The difficulty with this site on myohemerythrin from Riftia pachyptila is that it mixes two kinds of chemistry. Its helices expose aromatic and aliphatic side chains right beside glutamates and lysines, so a binder has to cover a greasy patch while accommodating charges of both signs. The binder here is a nanobody (VHH). Every structure below is predicted, and each effect reflects a model's interface score rather than a measurement.

Target sequence: MSFEVPSPYVWDDSFRVAYDNLDSEHQALFKCIAKCAENRADAAALADLVKVTVDHFADEERMMAKTNFSGLPEHNKIHSEFVAKIKSLSAPLDDATVAFAKQWLVNHIKGIDFKYKGNL

Starting nanobody: EVQLVESGGGLVQPGGSLRLSCAASGFDIFFFSFSWVRQAPGKGLEWIGRIELFGSTNYNPSLQSLVTISRDNSKNTLYLQMNSLRAEDTATYYCARVDGSRDIMEYWGQGTTVTVSS

In silico complex, binder last:
Amino acid sequence: MSFEVPSPYVWDDSFRVAYDNLDSEHQALFKCIAKCAENRADAAALADLVKVTVDHFADEERMMAKTNFSGLPEHNKIHSEFVAKIKSLSAPLDDATVAFAKQWLVNHIKGIDFKYKGNL
Amino acid sequence: EVQLVESGGGLVQPGGSLRLSCAASGFDIFFFSFSWVRQAPGKGLEWIGRIELFGSTNYNPSLQSLVTISRDNSKNTLYLQMNSLRAEDTATYYCARVDGSRDIMEYWGQGTTVTVSS
């Protein structure tokens, strides 16, 4: 299911999962993606996106593992597919890649992450 | 539970066209890549092609002029369009969800059979 991508591309309360560390990391991801979108040739911005993504997924999965959240195995596969994709990218980024990254984070938070609200 | 169900197979004349569907349930196809494979009677599996997260496709070079893989995320469905069908295209056709970290097809449908005969 595809959720509406905000314009401007900025985190708002509709994305809140209500864990302070995860909400902060989601906000940082919105900023990383926006920076890549505005600076298509910036390889350092792309590298930052990869690092922040990997670190966020590790933190999120750690919390799911600690509570034995039953959705963790499938959630991990979704994370792994995206990490593999963004690690394969090279600057400059084309329009299609930027649009995909924007849509991916929105769909992931609202369609997947919301399943763990109140359960971690 | 993760399920893939292929449909659209049947009898078709040589030179004809057919579109196969792969309906997914229990997960959102948006987040995954998929492959189509086929197995002709008495033969091994033959890879047809793959569609990636963003919709880029890679095909078996021997088939690429005959097939097109697409996805419709709103219907949670993958498609395989086949054109200019020949008797050697008679096979059972499967779609599979790719596990990109292990480079394997981890969930398969039960297949749909295409028979190309006059």

Numbering runs sequentially along each chain and follows no antibody scheme. In the starting model, the nanobody's F30 and F31 in CDR1 lie against the patch around target W104, while its F32 rests on target K77, I78 and E81. From CDR2, L53 and F54 reach target F100. CDR3 meets the charges: R97 pairs with target E74, E106 pairs with target K77, and the backbone of G100 hydrogen-bonds to target E81. All substitutions are in the nanobody, and each step is compared with the baseline, meaning the best design so far.

Step 1 is F31Y, and computed binding goes up. The ring keeps its contacts with target I78, W104, N107, H108 and I112, and the tyrosine adds hydrogen bonds to the target backbone at N107 and H108. Gaining a polar anchor without giving up packing is a plausible reason for the improvement in this background. Y31 goes into the baseline.

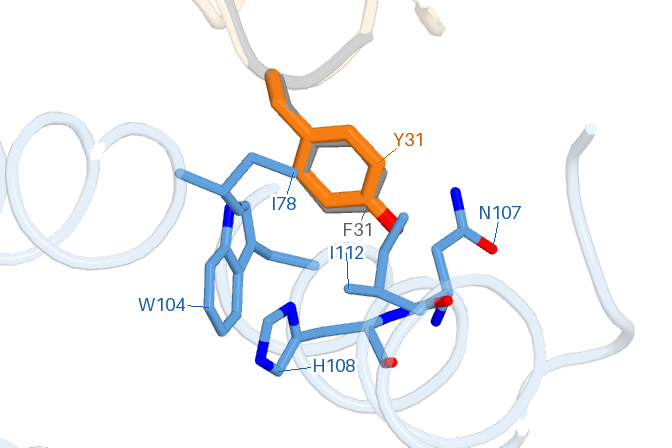
F31Y beside target I78, W104, N107, H108 and I112, with the old side chain gray, the new one orange and target residues blue. In every panel, a dashed line is a polar contact in that particular model; the text follows the consensus of the predictions, so the two can differ.

Step 2 combines Y31F with E106D and is inferior by the score. Removing the hydroxyl removes its bonds to the target backbone, while the shorter D106 still forms a salt bridge with target K77. Nanobody F32 also loses its packing against target K77 and E81. Undoing step 1 could account for the decline, so this says little about aspartate itself.

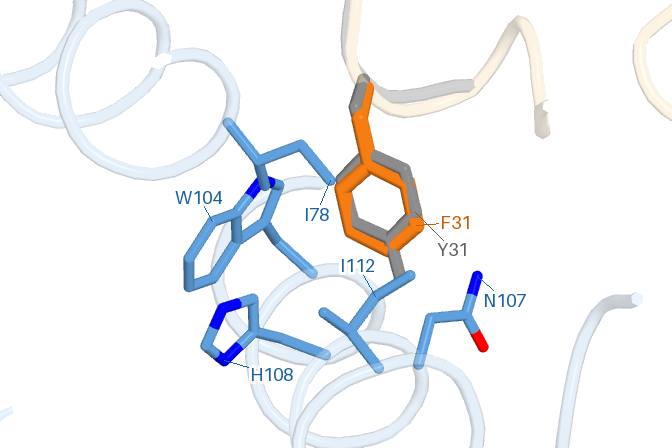
Y31F among target I78, W104, N107, H108 and I112.

With Y31Q and F32Y in step 3, computed binding goes down sharply. The old rings cover the target from K77 and E81 across to W104 and I112, but the variant cannot be placed reliably, leaving no new contacts to interpret. Trading a broad ring for a flexible amide may be costly, although the two substitutions cannot be separated.

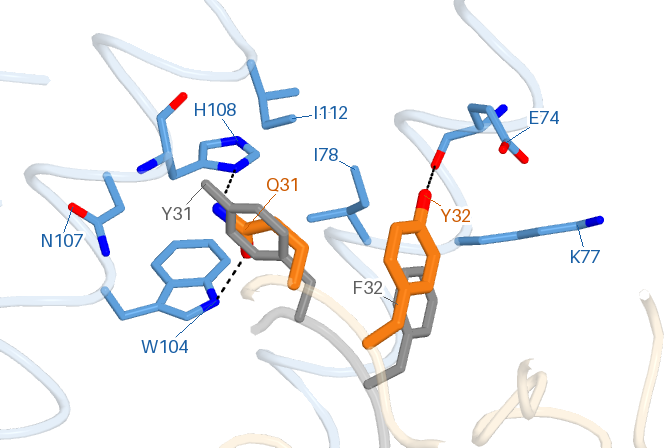
Y31Q and F32Y, with target residues including K77, I78, W104 and H108.

Step 4, D28Y plus L53I, leaves computed binding about where it is. Nanobody position 28 exchanges a hydrogen bond to the backbone of target M1 for packing against target I112. I53 keeps target F100 and adds target K85, while nanobody Y31 loses packing against target N107 and H108. Gains and losses may cancel, and neither substitution is kept.

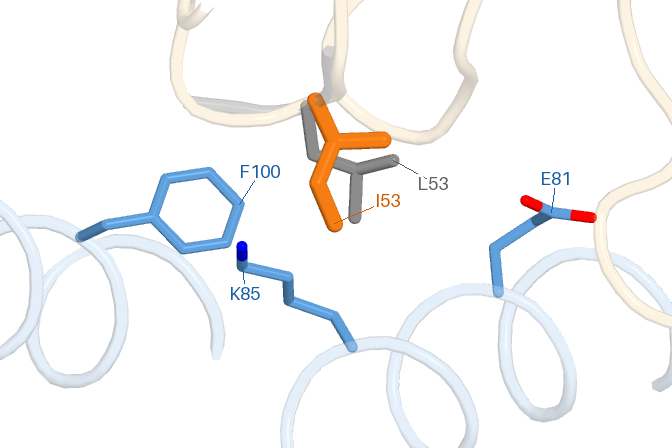
L53I next to target E81, K85 and F100.

Step 5 brings Y31N, E106W and Y107V, and the result is far inferior by the score. N31 touches target I78 and hydrogen-bonds to target W104, but covers much less than the ring does. W106 gives up the salt bridge and only grazes target K77, and V107 loses an already marginal contact with that lysine. Both the lost aromatic surface and the lost charge pair are reasonable suspects.

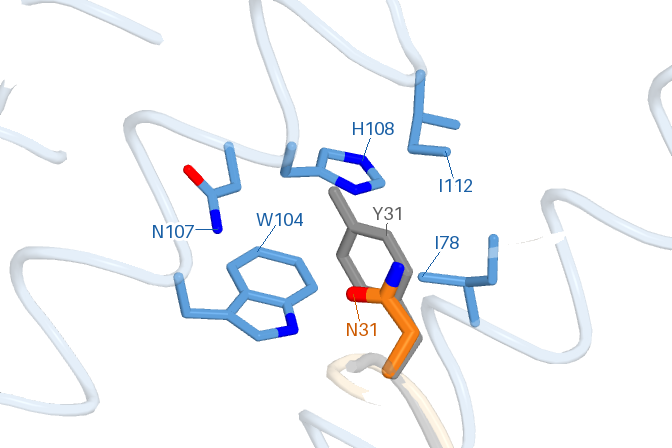
Y31N with target I78, W104, N107, H108 and I112.

R97H alone is step 6, and computed binding goes down a long way. Arginine forms a salt bridge with target E74, whereas histidine finds no lasting partner. Histidine is shorter and mostly uncharged at neutral pH, so the likely explanation is that this position needs both reach and positive charge. New hydrogen bonding from nanobody S33 to target E81 does not compensate.

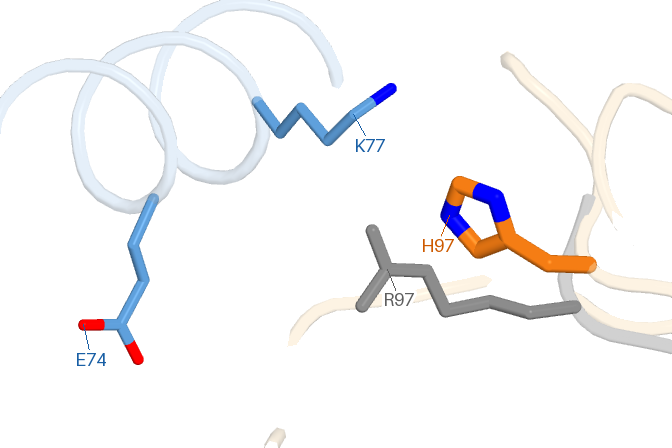
R97H near target E74 and K77.

Step 7 pairs F32N with R97H and is also far inferior by the score. The baseline has nanobody F32 against target K77, I78 and E81, as well as the bridge to target E74, but the variant yields no trustworthy arrangement of the complex. Since R97H is so damaging alone, the cost of losing this phenylalanine remains unknown.

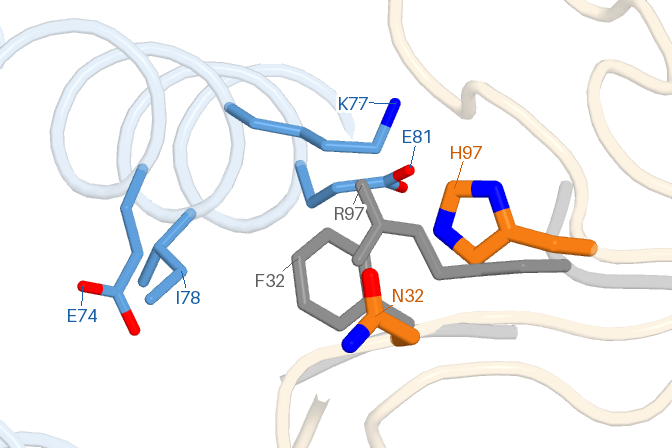
F32N and R97H with target E74, K77, I78 and E81.

In step 8, Y107K makes no appreciable difference to computed binding. The nanobody's tyrosine only brushes target K77, and the lysine has no consistent contact, as one would expect of a position at the rim. A salt bridge appears between nanobody D99 and target K77 without any evident benefit. The baseline still carries only F31Y.

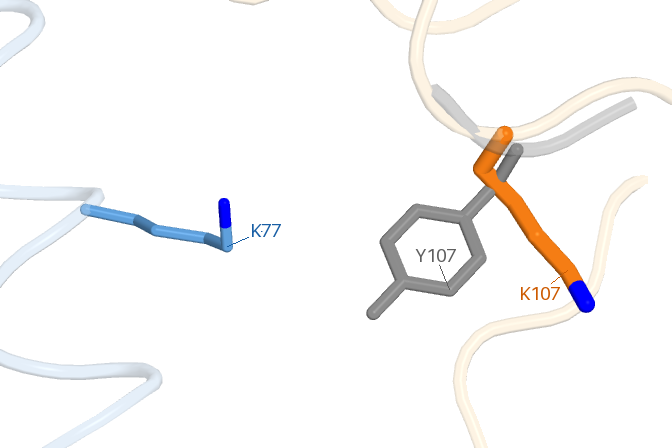
Y107K beside target K77.

Step 9 is G100H, and computed binding holds level. The backbone hydrogen bond to target E81 survives, and the histidine adds a side-chain bond to that glutamate, along with packing against target E81 and A84. There is evidently room for a side chain, but the contacts do not explain why this one brings no gain. Glycine stays.

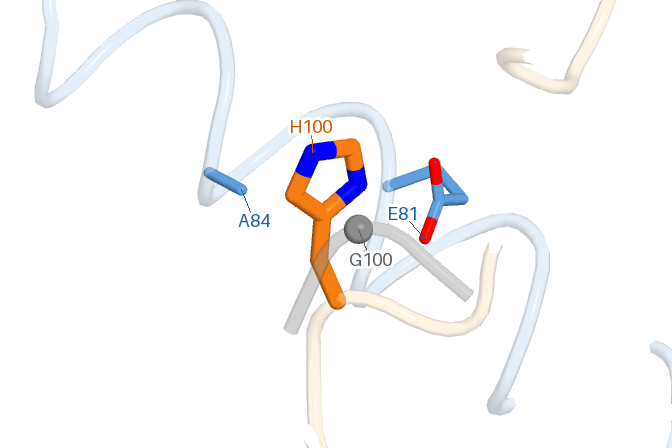
G100H alongside target E81 and A84.

For D28L, F32Y and L53N in step 10, computed binding goes down. L28 loses the hydrogen bond to target M1, Y32 bonds to target E74 but leaves target I78, and N53 puts a polar amide against target F100. Nanobody Y31 also loses part of its hold on target N107 and H108. New salt bridges form elsewhere, so a poorer fit over the hydrophobic patch may outweigh them, though no single substitution can be blamed.

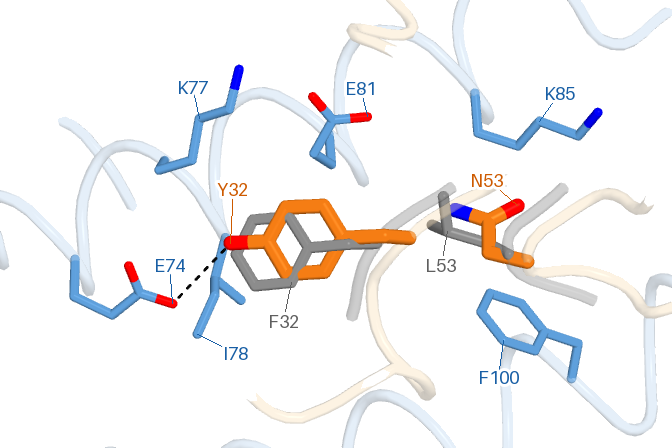
F32Y and L53N, with target residues including E74, I78, E81 and F100.

Step 11 brings E52D, L53F and G100T, and the result is superior by the score. E52 has no stable partner, while D52 just reaches target K85. F53 extends the leucine's contact with target F100 to target E81 and K85. T100 retains the backbone bond to target E81 and adds one through its hydroxyl, a good donor for a carboxylate. The credit cannot be divided from this step alone, and all three join Y31 in the baseline.

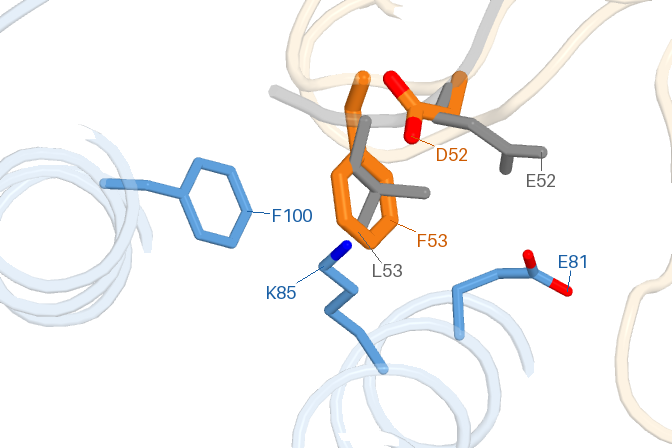
L53F and E52D near target E81, K85 and F100.

Step 12 makes the reversions Y31F and F53L, and computed binding goes up. F31 keeps the ring packing but loses the bonds to the target backbone, and L53 keeps target E81 and F100 while letting go of target K85. These losses do not explain an improvement, but they show that a successful combination can contain dispensable parts. The baseline is now the starting sequence with E52D and G100T.

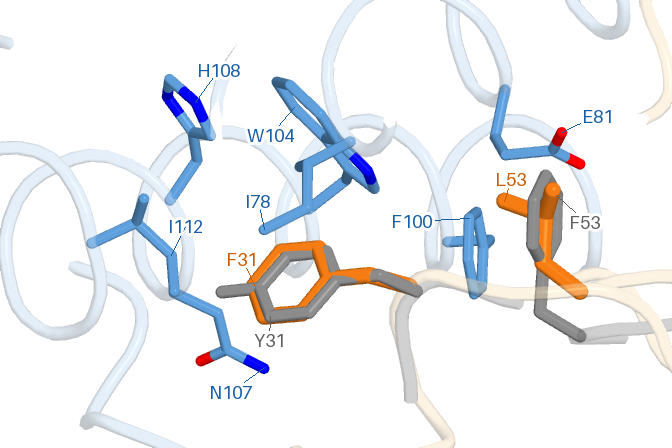
Y31F and F53L, with target residues including I78, E81, F100 and W104.

With F31Y, S56D and T100S in step 13, computed binding is essentially unchanged. Y31 regains its backbone bonds to target N107 and H108, D56 turns a glancing contact with target K85 into a salt bridge, and S100 bonds to target E81 as threonine does. Serine thus seems able to supply the hydroxyl, at least in this combination. None of the three is carried forward.

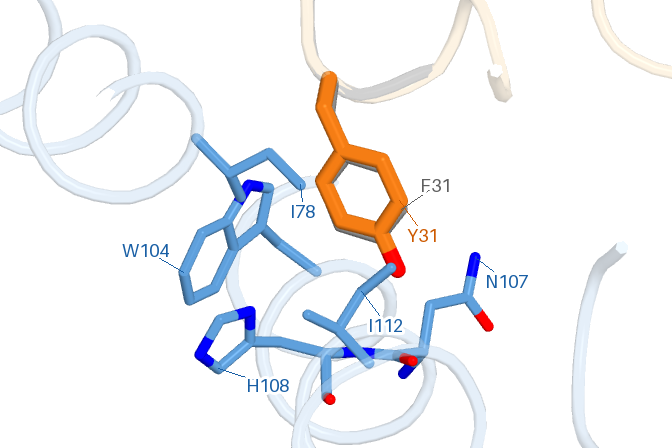
F31Y against target I78, W104, N107, H108 and I112.

Step 14, made of L53I, F54W and D99Y, is inferior by the score. I53 trades target E81 for target F82 and K85. W54 keeps the phenylalanine's contacts with target K85, T97 and F100, adds target F82 and L89, and hydrogen-bonds to that threonine. Y99 removes a negative charge near target E81, bonds to target N76 and lies against target K77 and S80. All this looks attractive, so the contacts leave the decline unexplained.

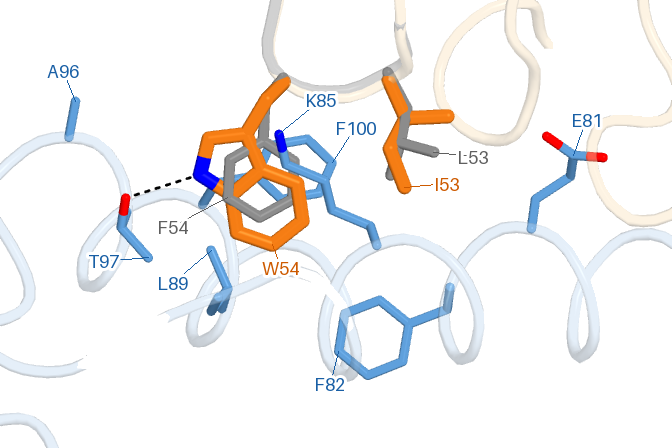
F54W and L53I, with target residues including F82, K85, L89, T97 and F100.

Step 15 is F31Y by itself, and computed binding stays about the same. The hydrogen bonds to the backbone of target N107 and H108 return, yet the benefit seen in step 1 does not, so the hydroxyl's value apparently depends on the background. This also suggests that the gain in step 12 owes more to leucine at nanobody position 53 than to the change at 31. The baseline keeps F31.

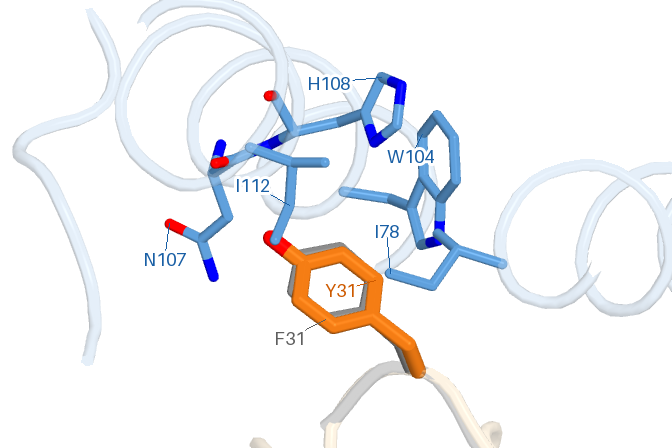
F31Y surrounded by target I78, W104, N107, H108 and I112.

F30Y in step 16 roughly ties with the baseline by the score. The ring remains against target F100, W104 and N107, losing target Q103 and picking up a hydrogen bond to the backbone of target W104. As at the neighboring position, the shared ring seems to matter more than the hydroxyl. The substitution is not kept.

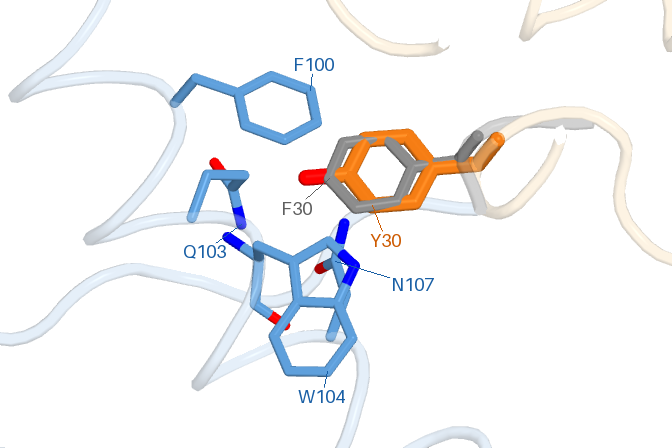
F30Y beside target F100, Q103, W104 and N107.

Step 17 reverses a charge with E106K, and computed binding goes down. The glutamate lies against target K77 and forms a salt bridge with it, whereas the lysine makes only faint contact. Replacing an attractive pair with like charges is the probable cause, although nanobody L53 also slips off target E81.

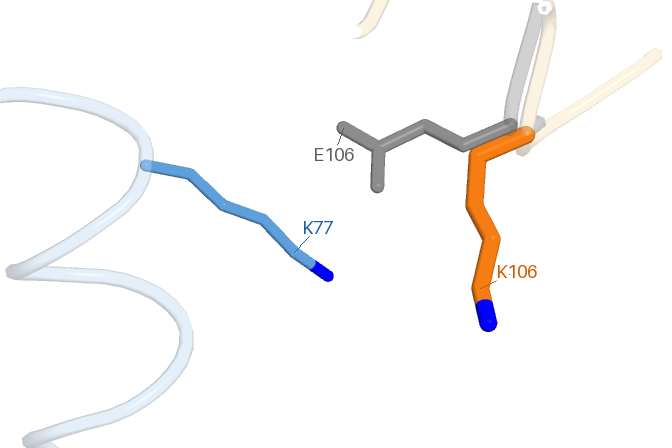
E106K next to target K77.

For F30Q and F54D in step 18, computed binding goes down steeply. In the baseline both rings touch target F100, with F30 extending to target W104 and F54 to target K85 and T97. With polar side chains in their place, the model finds no convincing way to seat the nanobody. Loss of hydrophobic coverage is the natural inference, but each ring's share is unknown.

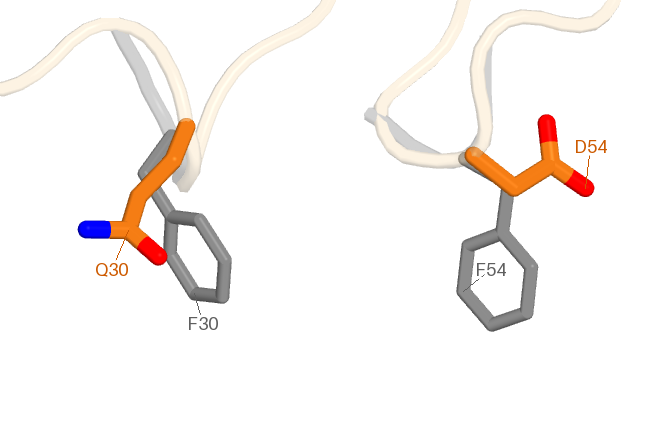
F30Q and F54D with the old binder laid onto the new pose, where no target residue is close enough to be drawn.

Step 19 combines F31Y with T100G and is inferior by the score. Y31 makes its usual bonds to the target backbone, while glycine keeps only the backbone bond to target E81. Because F31Y alone is neutral on this baseline, the decline points to removal of the threonine, plausibly through loss of its hydroxyl's bond to that glutamate.

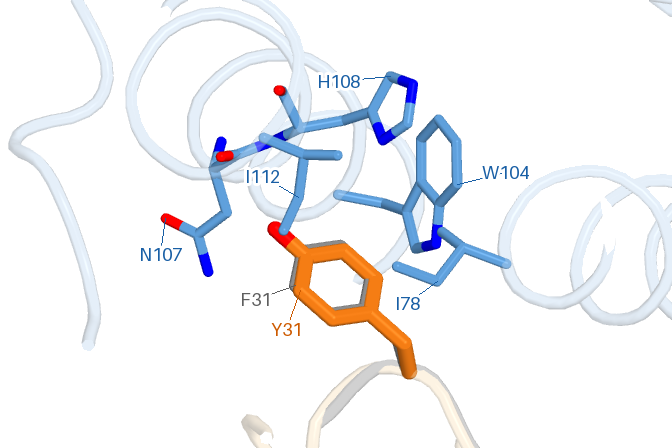
F31Y shown with target I78, W104, N107, H108 and I112.

The best design overall is the one from step 12, which differs from the start only by E52D and G100T. It is far superior to the starting nanobody by the score, and its interface is predicted with confidence. In that model, nanobody D52 forms a salt bridge with target K85, and nanobody T100 holds target E81 through both backbone and side chain.

Final sequence: EVQLVESGGGLVQPGGSLRLSCAASGFDIFFFSFSWVRQAPGKGLEWIGRIDLFGSTNYNPSLQSLVTISRDNSKNTLYLQMNSLRAEDTATYYCARVDTSRDIMEYWGQGTTVTVSS

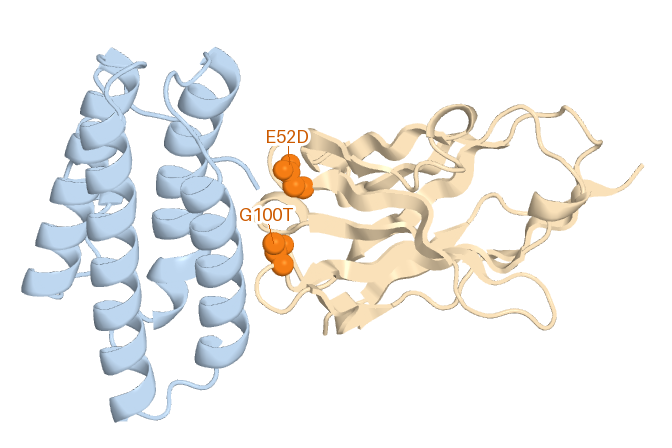
The whole final complex, with the target pale blue, the nanobody pale orange and the side chains changed by E52D and G100T as orange spheres.

What the predictions favor against this target is an aromatic core with matched polar partners alongside it. Nanobody positions 30 and 31 cover the patch around target W104, and either phenylalanine or tyrosine serves. The nanobody's F32 and F54 extend that cover over target I78 and F100, though they are only ever replaced together with other residues. At nanobody position 53, leucine appears preferable to phenylalanine.

Along the charged edge, the predictions favor arginine at nanobody position 97 for target E74, an acid at 106 for target K77, and a small hydroxyl-bearing side chain at 100 for target E81, with threonine the best supported. Aspartate at 52 suits target K85, but its contribution is never isolated. The things to avoid are polar, nonaromatic replacements for the core rings, histidine at 97 and a positive charge at 106. Adding bulk or salt bridges just to make more contacts is also a poor bet, since here it often leaves computed binding level or lower.